Substitutions in a nanobody against a bacterial hemerythrin-like protein

The target is a bacterial hemerythrin-like domain-containing protein, and the binder is a nanobody (VHH). All structures and outcomes here are computed predictions, not measurements, and real binding may differ.

Target sequence: MRMPNHNIPERIGSAQHYEVLISKQEQICHRLELLADQLPDRIDTLAATTLADALYPTLRTCQDLEEAYVFPIILKWDRTLGPTVARLRAEHVEDEEHASVVAEAVTHFARSPRHADAERLGYLIRGLFQPLMRHSAFDRDIILPLYCRAGEPYS

Starting nanobody: EVQLVESGGGVVQPGGSLRLSCAASGFTFSDYDMYWYRQAAGIERELIASIDANLLTNYVDSVKGRFTISRDNSENTMYLQMNSLRAEDTGLYYCAAFRVNPETKRFIEYWGQGTLVTVSS

Predicted complex (target, then binder):
């Protein structure tokens, strides 16, 4: 049971929480792909704006966990990962900026669909979810197992 | 004072249904990602479902298609609808609330006390 008279007990997240965040990122990528595949056809405004609103927070939350805890912990465990972590941080910056642009473009198209540049929107969406899916696969297949191992009692 | 209070647990036969609730107070519920965990006897606590602040959901394979997580931000309550219950679903079910502090990047995490679900054969 948590102590009720403390307001915010900050701590390092578990590997289970990290796996959940990776899964949410993958799910949002699949939803972006579905949206891009529907263009230039009429899209569901509520579904599109819900997706756009979820996009940046979903990425940022996973990136925050990685940058604040996962990367420092796996680097402490294996310093040869320095170049790998540097590349992943660079991808975070690119993906964050792309997510903001895509969220704005999706919202605008959902509210003014008959004059939107559907082809350009499709390219913008694919330019985000394709590299993000690759990034997420690397997180799941490589980084997550390293983070799990860093917490094992035999290390 | 932060509180998460689970309810709705009980005894049910295999194939039956239960609906769990997690009532939250003392924090801005709509800002938090919400989670259901379960703990069977002799086993470590496992995450089974989550619903984030933007309503995206995730489930472990063992409950996909049988369990449905939802939230009502106007009532500060999260739910877990559990259908087609099996003996292996027996355990103590906890809710948790999670957020990343936007300045420090550290996790903020709150836990409930748990509600017992027993699926008797």
């Amino acid at each position: 049971m948590r102590m009720p008279n403390h307001n915010i007990p900050e701590r390092i997240g578990s590997a289970q929480h990290y796996e959940v965040l990776i899964s949410k990122q993958e799910q949002i990528c699949h939803r972006l792909e579905l949206l891009a595949d529907q263009l230039p056809d009429r899209i569901d405004t509520l579904a599109a704006t819900t997706l756009a609103d979820a996009l940046y927070p979903t990425l940022r939350t996973c990136q925050d966990l990685e940058e604040a805890y996962v990367f420092p912990i796996i680097l402490k465990w294996d310093r040869t990962l320095g170049p790998t972590v540097a590349r992943l941080r660079a991808e975070h910056v690119e993906d964050e900026e792309h997510a903001s642009v895509v969220a704005e473009a999706v919202t605008h198209f959902a509210r003014s669909p008959r004059h939107a540049d559907a082809e350009r929107l499709g390219y913008l969406i694919r330019g985000l979810f394709q590299p993000l899916m690759r990034h997420s696969a690397f997180d799941r297949d490589i980084i997550l197992p390293l983070y799990c191992r860093a917490g094992e009692p035999y290390s | 004072e932060v509180q998460l209070v689970e309810s709705g647990g009980g005894v049910v036969q295999p194939g039956g249904s239960l609906r769990l609730s997690c009532a939250a107070s003392g924090f801005t519920f709509s800002d938090y990602d919400m989670y259901w965990y379960r703990q069977a006897a002799g086993i470590e606590r496992e995450l089974i479902a989550s619903i984030d602040a933007n309503l995206l959901t995730n489930y472990v394979d063992s409950v996909k298609g049988r369990f449905t997580i939802s939230r009502d931000n106007s009532e500060n309550t999260m739910y877990l609808q559990m259908n087609s219950l099996r003996a292996e679903d027996t355990g103590l079910y906890y809710c948790a609330a999670f957020r990343v502090n936007p300045e420090t990047k550290r996790f903020i995490e709150y836990w409930g006390q748990g509600t017992l679900v027993t699926v008797s054969s």

Residues are numbered sequentially along each chain, not by an antibody scheme. The starting nanobody lies against a mostly helical surface. Its Tyr35 in CDR1 and framework Tyr37 meet target His17, while framework Leu47 rests on target Val20. In CDR2, Asp52, Asn54 and Leu56 cover target Lys24, Ala54, Ile28 and Arg31, and Thr57 makes a backbone hydrogen bond to target Gln27. In CDR3, Val100 and Lys105 contact target Asp64, Phe107 sits against target Gly13, Leu65 and Tyr69, and Glu109 pairs with target Arg11.

Each mutant is made from the running best, initially this design, and compared with it. All substitutions are in the nanobody.

1. D33T gives a poorer predicted binder. Asp33 in CDR1 has no steady partner on the target, yet with threonine there the nanobody cannot be placed reliably. The starting contacts do not explain this, though a negative charge near target Lys24 may matter.

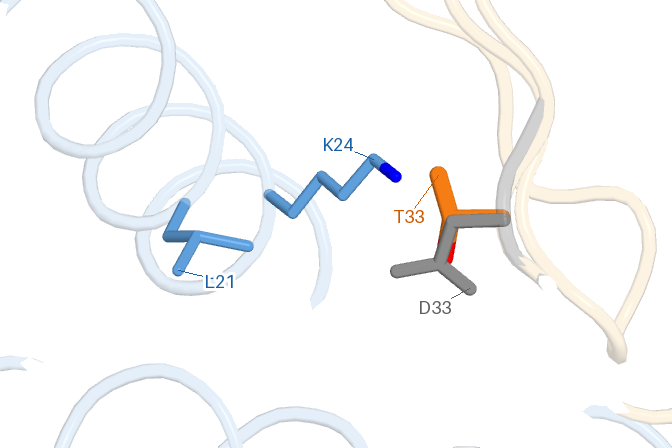
D33T is overlaid on the earlier pose near target Leu21 and Lys24, with the old side chain gray, the new one orange and target residues blue. Each close-up shows one of several predicted models, with close polar atoms joined by dashes; some don't hold up in repeat predictions, and the text doesn't count them.

2. L56Q ranks lower. Leu56 in CDR2 lies against target Ile28 and Arg31, whereas the glutamine mutant has no dependable binding mode. A polar amide is probably a poor replacement for leucine beside an isoleucine and the carbon stem of an arginine.

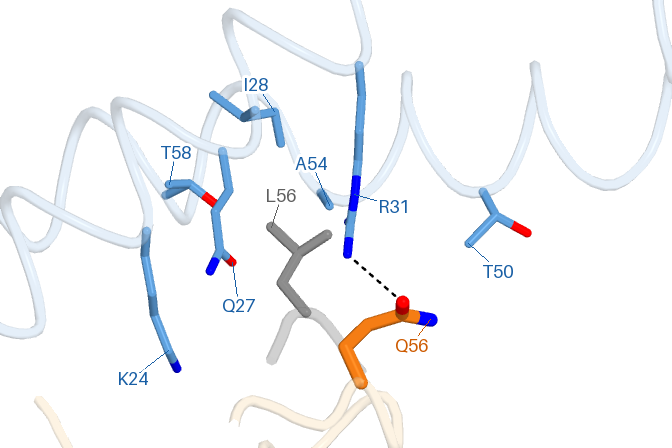
L56Q is shown with target residues including Gln27, Ile28 and Arg31.

3. N101Y/K105I/R106N is disfavored by the calculation. Of these CDR3 residues, Asn101 has no regular contact and Arg106 only grazes target Tyr69, but Lys105 forms a salt bridge with target Asp64. The mutant's placement is uncertain. Losing that bridge is a plausible cause, although the three substitutions cannot be separated.

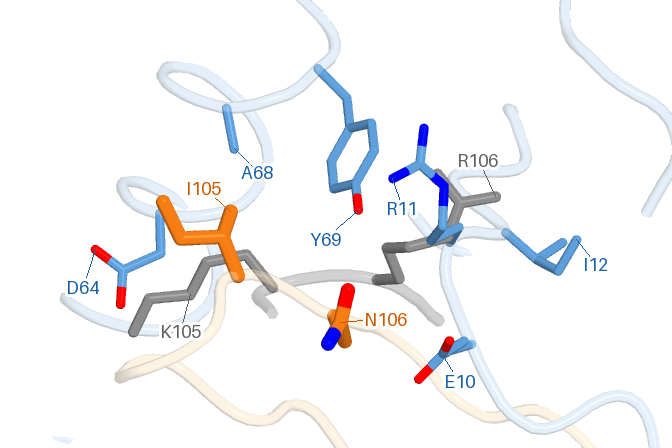
K105I and R106N are shown near target Arg11, Asp64 and Tyr69.

4. D33L/L56Y/K105G comes out behind in the prediction, with no convincing arrangement on the target. It removes the CDR1 charge, puts a bulky ring where leucine met target Ile28 and Arg31, and deletes the side chain that paired with target Asp64. Any of these could contribute.

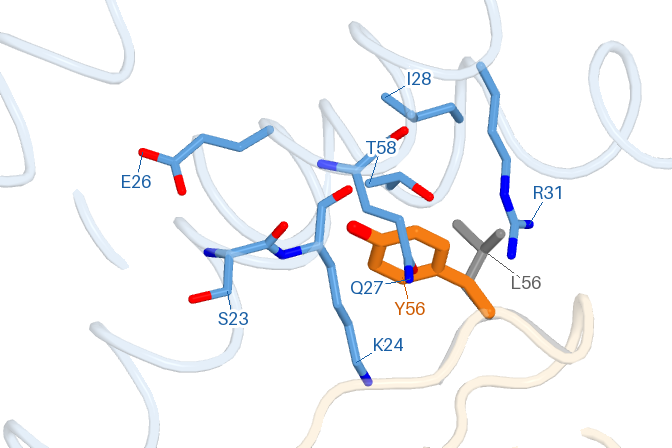
L56Y is superimposed on the earlier pose beside target Gln27, Ile28 and Arg31.

5. T104R/F107L is a predicted loss. Thr104 in CDR3 makes no lasting contact, while Phe107 fits against target Gly13, Leu65 and Tyr69. The mutant has no trustworthy pose, perhaps because leucine cannot cover that patch as a flat aromatic ring does.

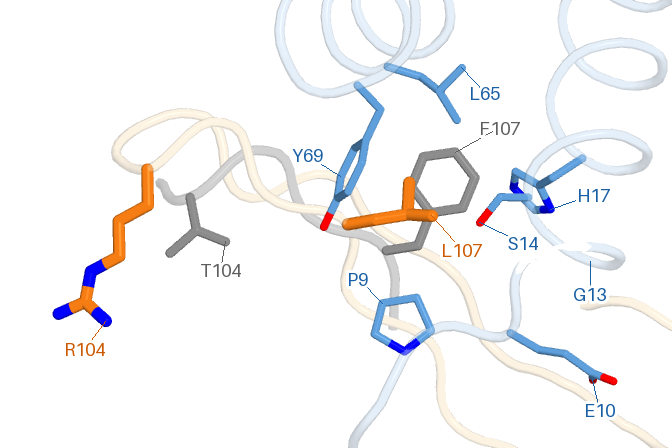
T104R and F107L appear with target Gly13, His17, Leu65 and Tyr69.

6. T104H/F107W ranks lower, and again the complex is poorly defined. Tryptophan keeps an aromatic ring but may be too large for the space by target Leu65 and Tyr69. Together with the previous mutant, this suggests that phenylalanine is a suitable size, though position 104 changes both times.

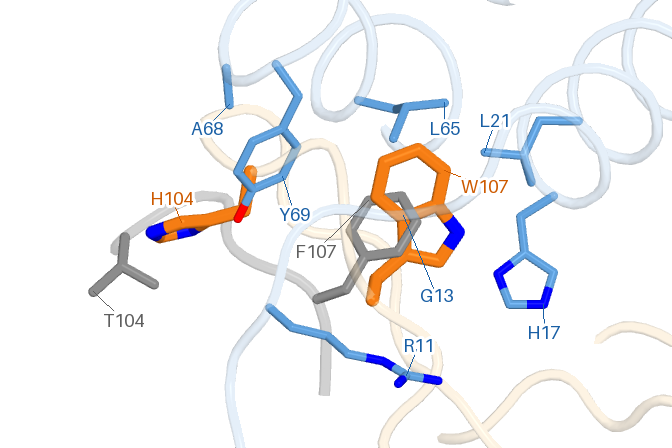
T104H and F107W are overlaid on the earlier pose near target His17, Leu65 and Tyr69.

7. D52L makes a poorer predicted binder. Asp52 in CDR2 lies against target Lys24, and the leucine mutant cannot be positioned with confidence. The two side chains branch similarly, so the likely cost is the loss of a negative charge beside the lysine.

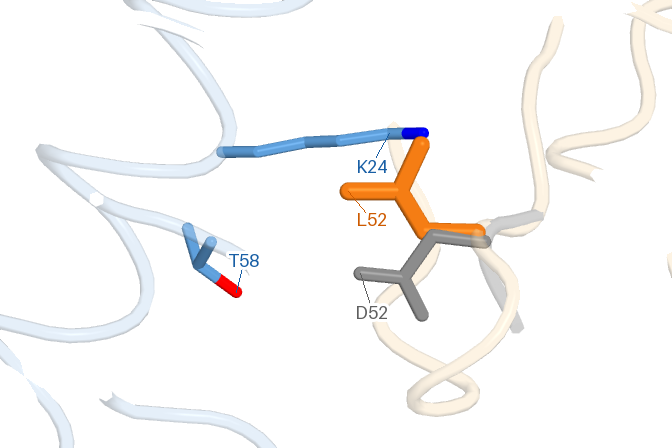
D52L is laid onto the earlier pose beside target Lys24 and Thr58.

8. N101H/Y110S is disfavored in the prediction. Neither CDR3 residue touches the target consistently, yet the mutant lacks a reliable pose. The contacts offer no explanation, although an effect on loop shape is possible.

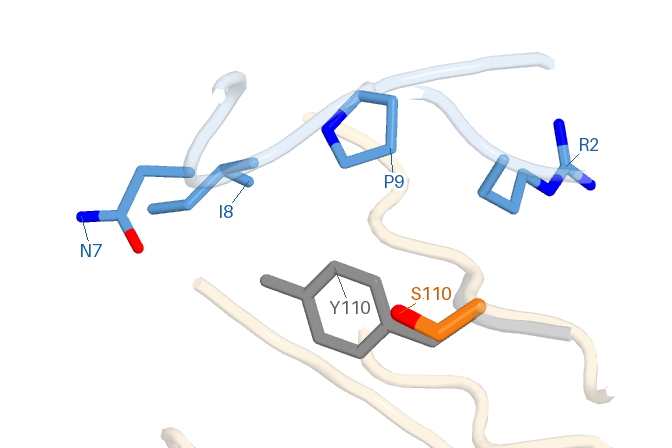
Y110S is superimposed on the earlier pose near target Asn7, Ile8 and Pro9.

9. D52Q/K105A brings a predicted loss and leaves the binding mode unresolved. It neutralizes two residues that face opposite charges, Asp52 by target Lys24 and Lys105 by target Asp64, so weaker charge complementarity is a reasonable inference. The starting design remains the running best.

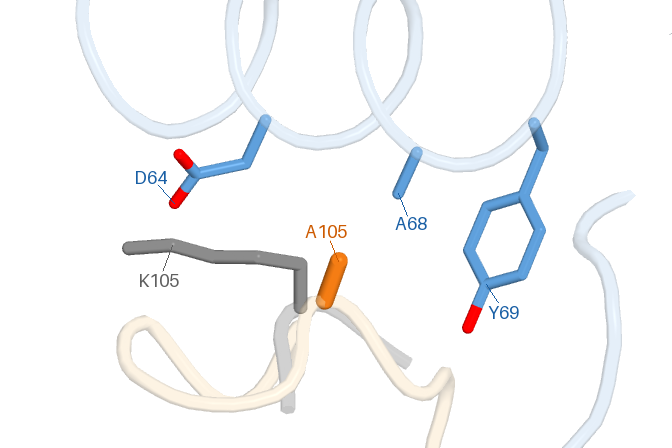
K105A is overlaid on the earlier pose with target Asp64, Ala68 and Tyr69.

10. K105R brings a large predicted gain and becomes the running best. Arginine keeps the salt bridge to target Asp64 and now lies against target Arg60, despite their like charges. Nanobody Phe107 also gains contact with target His17. Arginine's broad, flat guanidinium group can pair with a carboxylate while stacking on another arginine, which may explain its advantage over lysine here.

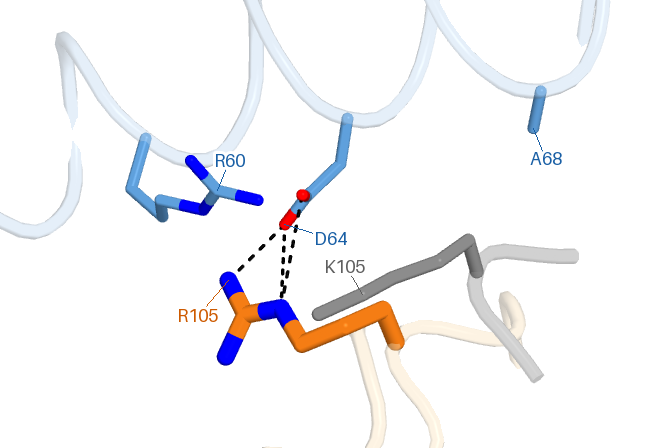
K105R is shown with target Arg60, Asp64 and Ala68.

11. D31S/R106S/I108Y ranks far lower, with no credible pose. In the running best, Asp31 in CDR1 and Arg106 in CDR3 have no steady target partners, and Ile108 only brushes target Ile12. Such sparse contacts do not account for the size of the loss.

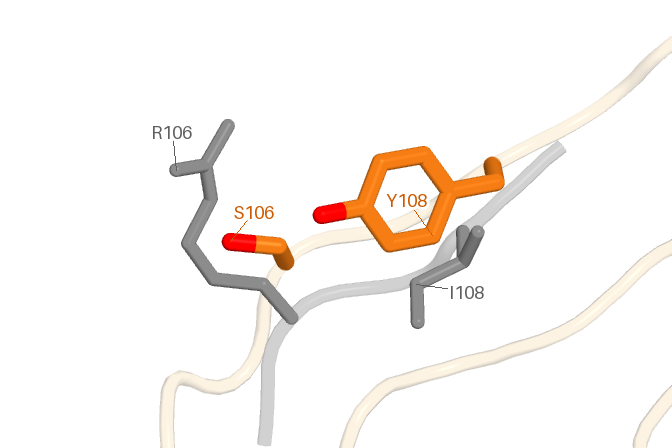
R106S and I108Y are shown with no target residue close enough to draw.

12. N54Y/T57I is favored by the calculation, and both CDR2 substitutions are carried forward. Where Asn54 touched only target Ala54, tyrosine spreads across target Asp53, Ala54 and Pro57. Position 57 of the nanobody keeps its backbone hydrogen bond to target Gln27, and Arg105 adds packing against target Asp64. The ring's wider coverage of the helix is a plausible reason, but neither substitution is tested alone.

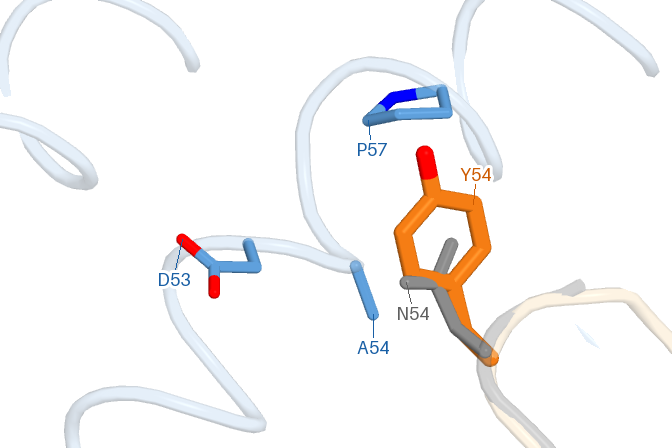
N54Y is shown against target Asp53, Ala54 and Pro57.

13. F98I/V100R ranks about level with the running best and is not kept. In CDR3, Ile98 retains phenylalanine's contact with target His17 but loses target Ile12. Arg100 keeps valine's contacts with target Thr61 and Asp64, adding a hydrogen bond to the first, a salt bridge to the second and contact with the like-charged target Arg60. Among other adjustments, nanobody Asp33 now pairs with target Lys24. Gains and losses may simply cancel.

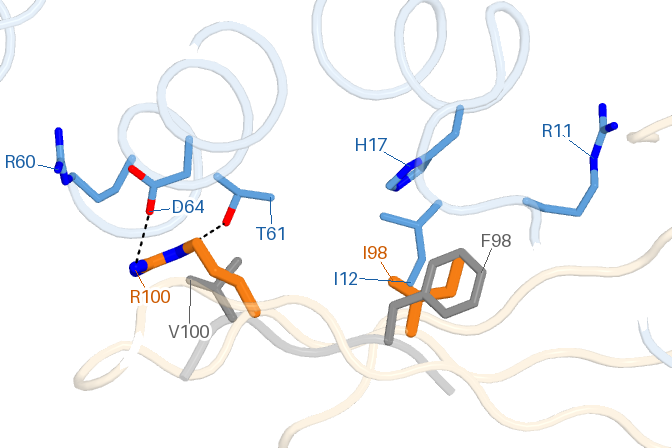
F98I and V100R appear with target Ile12, His17, Arg60, Thr61 and Asp64.

14. A53P/L55E/V100R comes out ahead in the prediction and becomes the running best. Arg100 again bridges to target Asp64, this time with Phe98 intact. In CDR2, where neither old residue had a steady contact, Pro53 makes none and Glu55 only skims target Arg31. The nanobody shifts: its Asp33 pairs with target Lys24, Tyr37 meets target Arg11, and Asn58 hydrogen bonds to target Ser23. Its Glu44 also leaves target Pro4 and Glu10, and its Arg45 moves away from target Arg11. New salt bridges and less repulsion may both help, but the credit belongs to the three substitutions together.

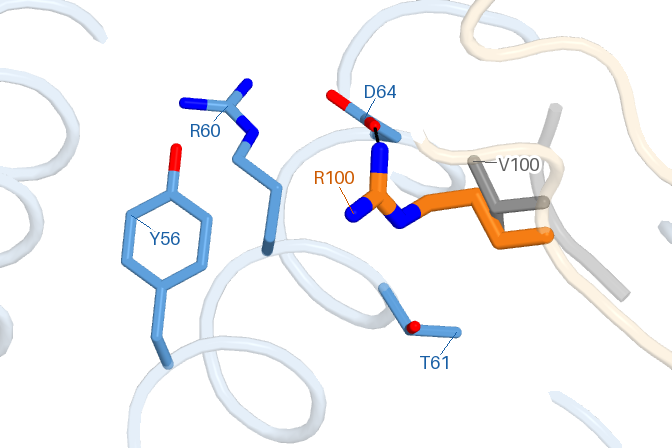
V100R is shown with target Tyr56, Arg60, Thr61 and Asp64.

15. S50F/Y54W/R105Y yields a poorer predicted binder. In CDR2, Phe50 reaches target Val20 and Lys24 where serine hardly met Val20, and Trp54 adds target Pro57 but loses tyrosine's hydrogen bond to the backbone of target Asp53. Tyr105 gives up arginine's salt bridges to target Asp64 and Glu67. Nanobody Leu47 and Asn58 also lose their respective holds on target Val20 and Gln27. The added aromatic surface apparently does not repay these losses.

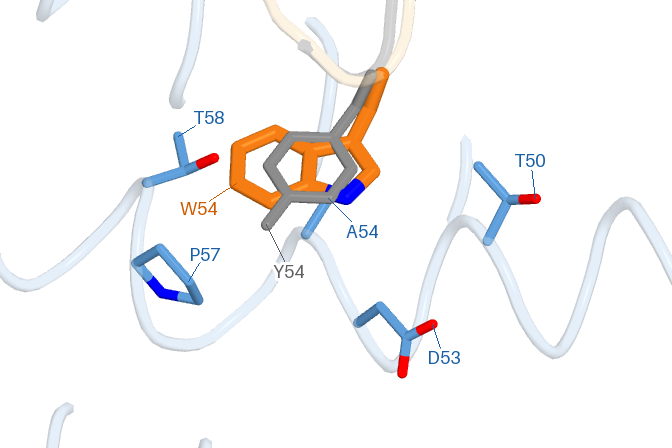
Y54W is shown with target Thr50, Asp53, Ala54 and Pro57.

16. Y35R/Y54H/F107L is a large predicted loss, and the mutant has no well-defined placement. Three aromatic contacts change at once: Tyr35 on target His17, Tyr54 on target Thr50, Asp53 and Ala54, and Phe107 among target Ile12, Asp64, Leu65 and Tyr69. Both tyrosines also supplied hydrogen bonds. Disturbing so much of the interface probably explains the result, though each substitution's share is unknown.

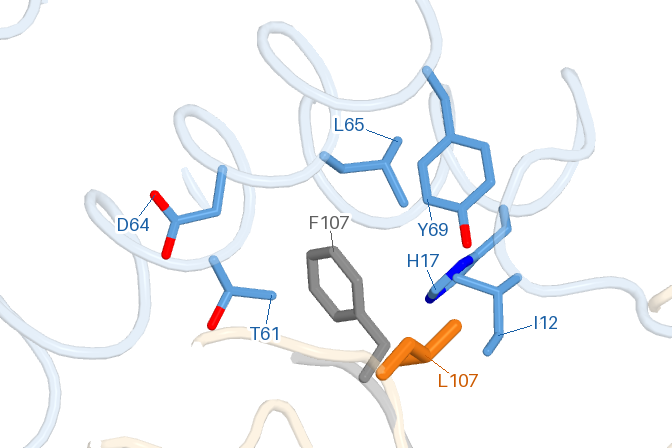
F107L is laid onto the earlier pose among target Ile12, Asp64, Leu65 and Tyr69.

17. I57Q/R105Y/E109D comes out far behind in the prediction. Gln57 preserves the backbone hydrogen bond to target Gln27, but Tyr105 again forfeits the salt bridges and scarcely reaches target Asp64. Glu109 lay along target Glu10, Arg11 and Ile12 and hydrogen bonded to the Arg11 backbone, whereas the shorter aspartate keeps only Ile12. Nanobody Tyr37 and Arg100 also lose contact with target Arg11 and Thr61, respectively. Lost charge pairing and shorter reach probably compound each other.

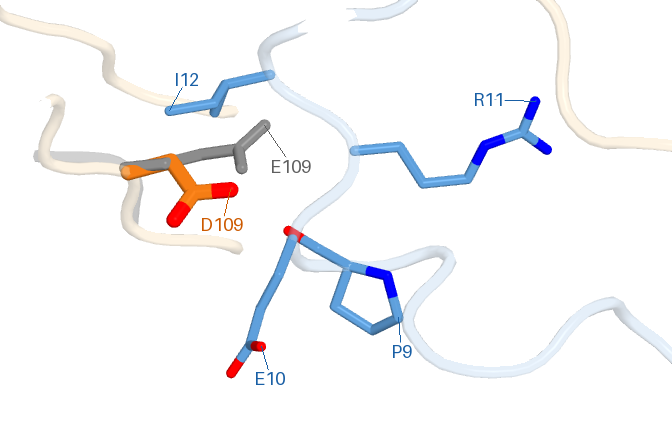
E109D is shown beside target Pro9, Glu10, Arg11 and Ile12.

The best design overall is mutant 14, which carries A53P/N54Y/L55E/T57I/V100R/K105R relative to the start. It is a far better predicted binder than the starting nanobody, and its interface is modelled with confidence.

Final nanobody: EVQLVESGGGVVQPGGSLRLSCAASGFTFSDYDMYWYRQAAGIERELIASIDPYELINYVDSVKGRFTISRDNSENTMYLQMNSLRAEDTGLYYCAAFRRNPETRRFIEYWGQGTLVTVSS

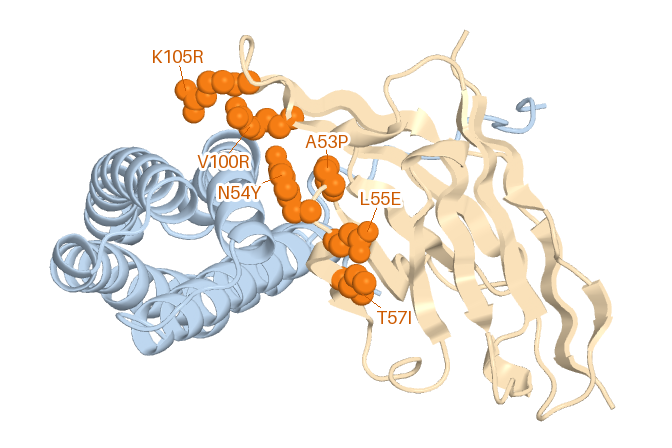
The final complex is shown with the target pale blue, the nanobody pale orange and the side chains that differ from the start as orange spheres.

Against this target, the predictions favor a binder that matches two oppositely charged sites. Target Asp64 and Glu67 call for positive charge from CDR3, most clearly arginine at 105. Arginine at 100 also pairs with target Asp64, but comes out ahead only as part of one combination. Target Lys24 calls for acidic partners, supplied by Asp33 and Asp52.

Around these pairs, the favored nanobody has Tyr35 on target His17, Phe98 and Phe107 by target Ile12, Leu56 against target Ile28, and Tyr54 across the helix at target Ala54. Its Glu109 is long enough to reach the backbone of target Arg11, while Ile57 and Asn58 hydrogen bond to target Gln27.

The predictions disfavor removing the charge at binder positions 33, 52 or 105, or putting a polar side chain at 56. On the weaker evidence of combined substitutions, which is also the basis for the warning about 105, they argue against resizing Phe107, shortening Glu109, or adding aromatic bulk at the expense of salt bridges and hydrogen bonds. CDR residues with little target contact should not be assumed free to change.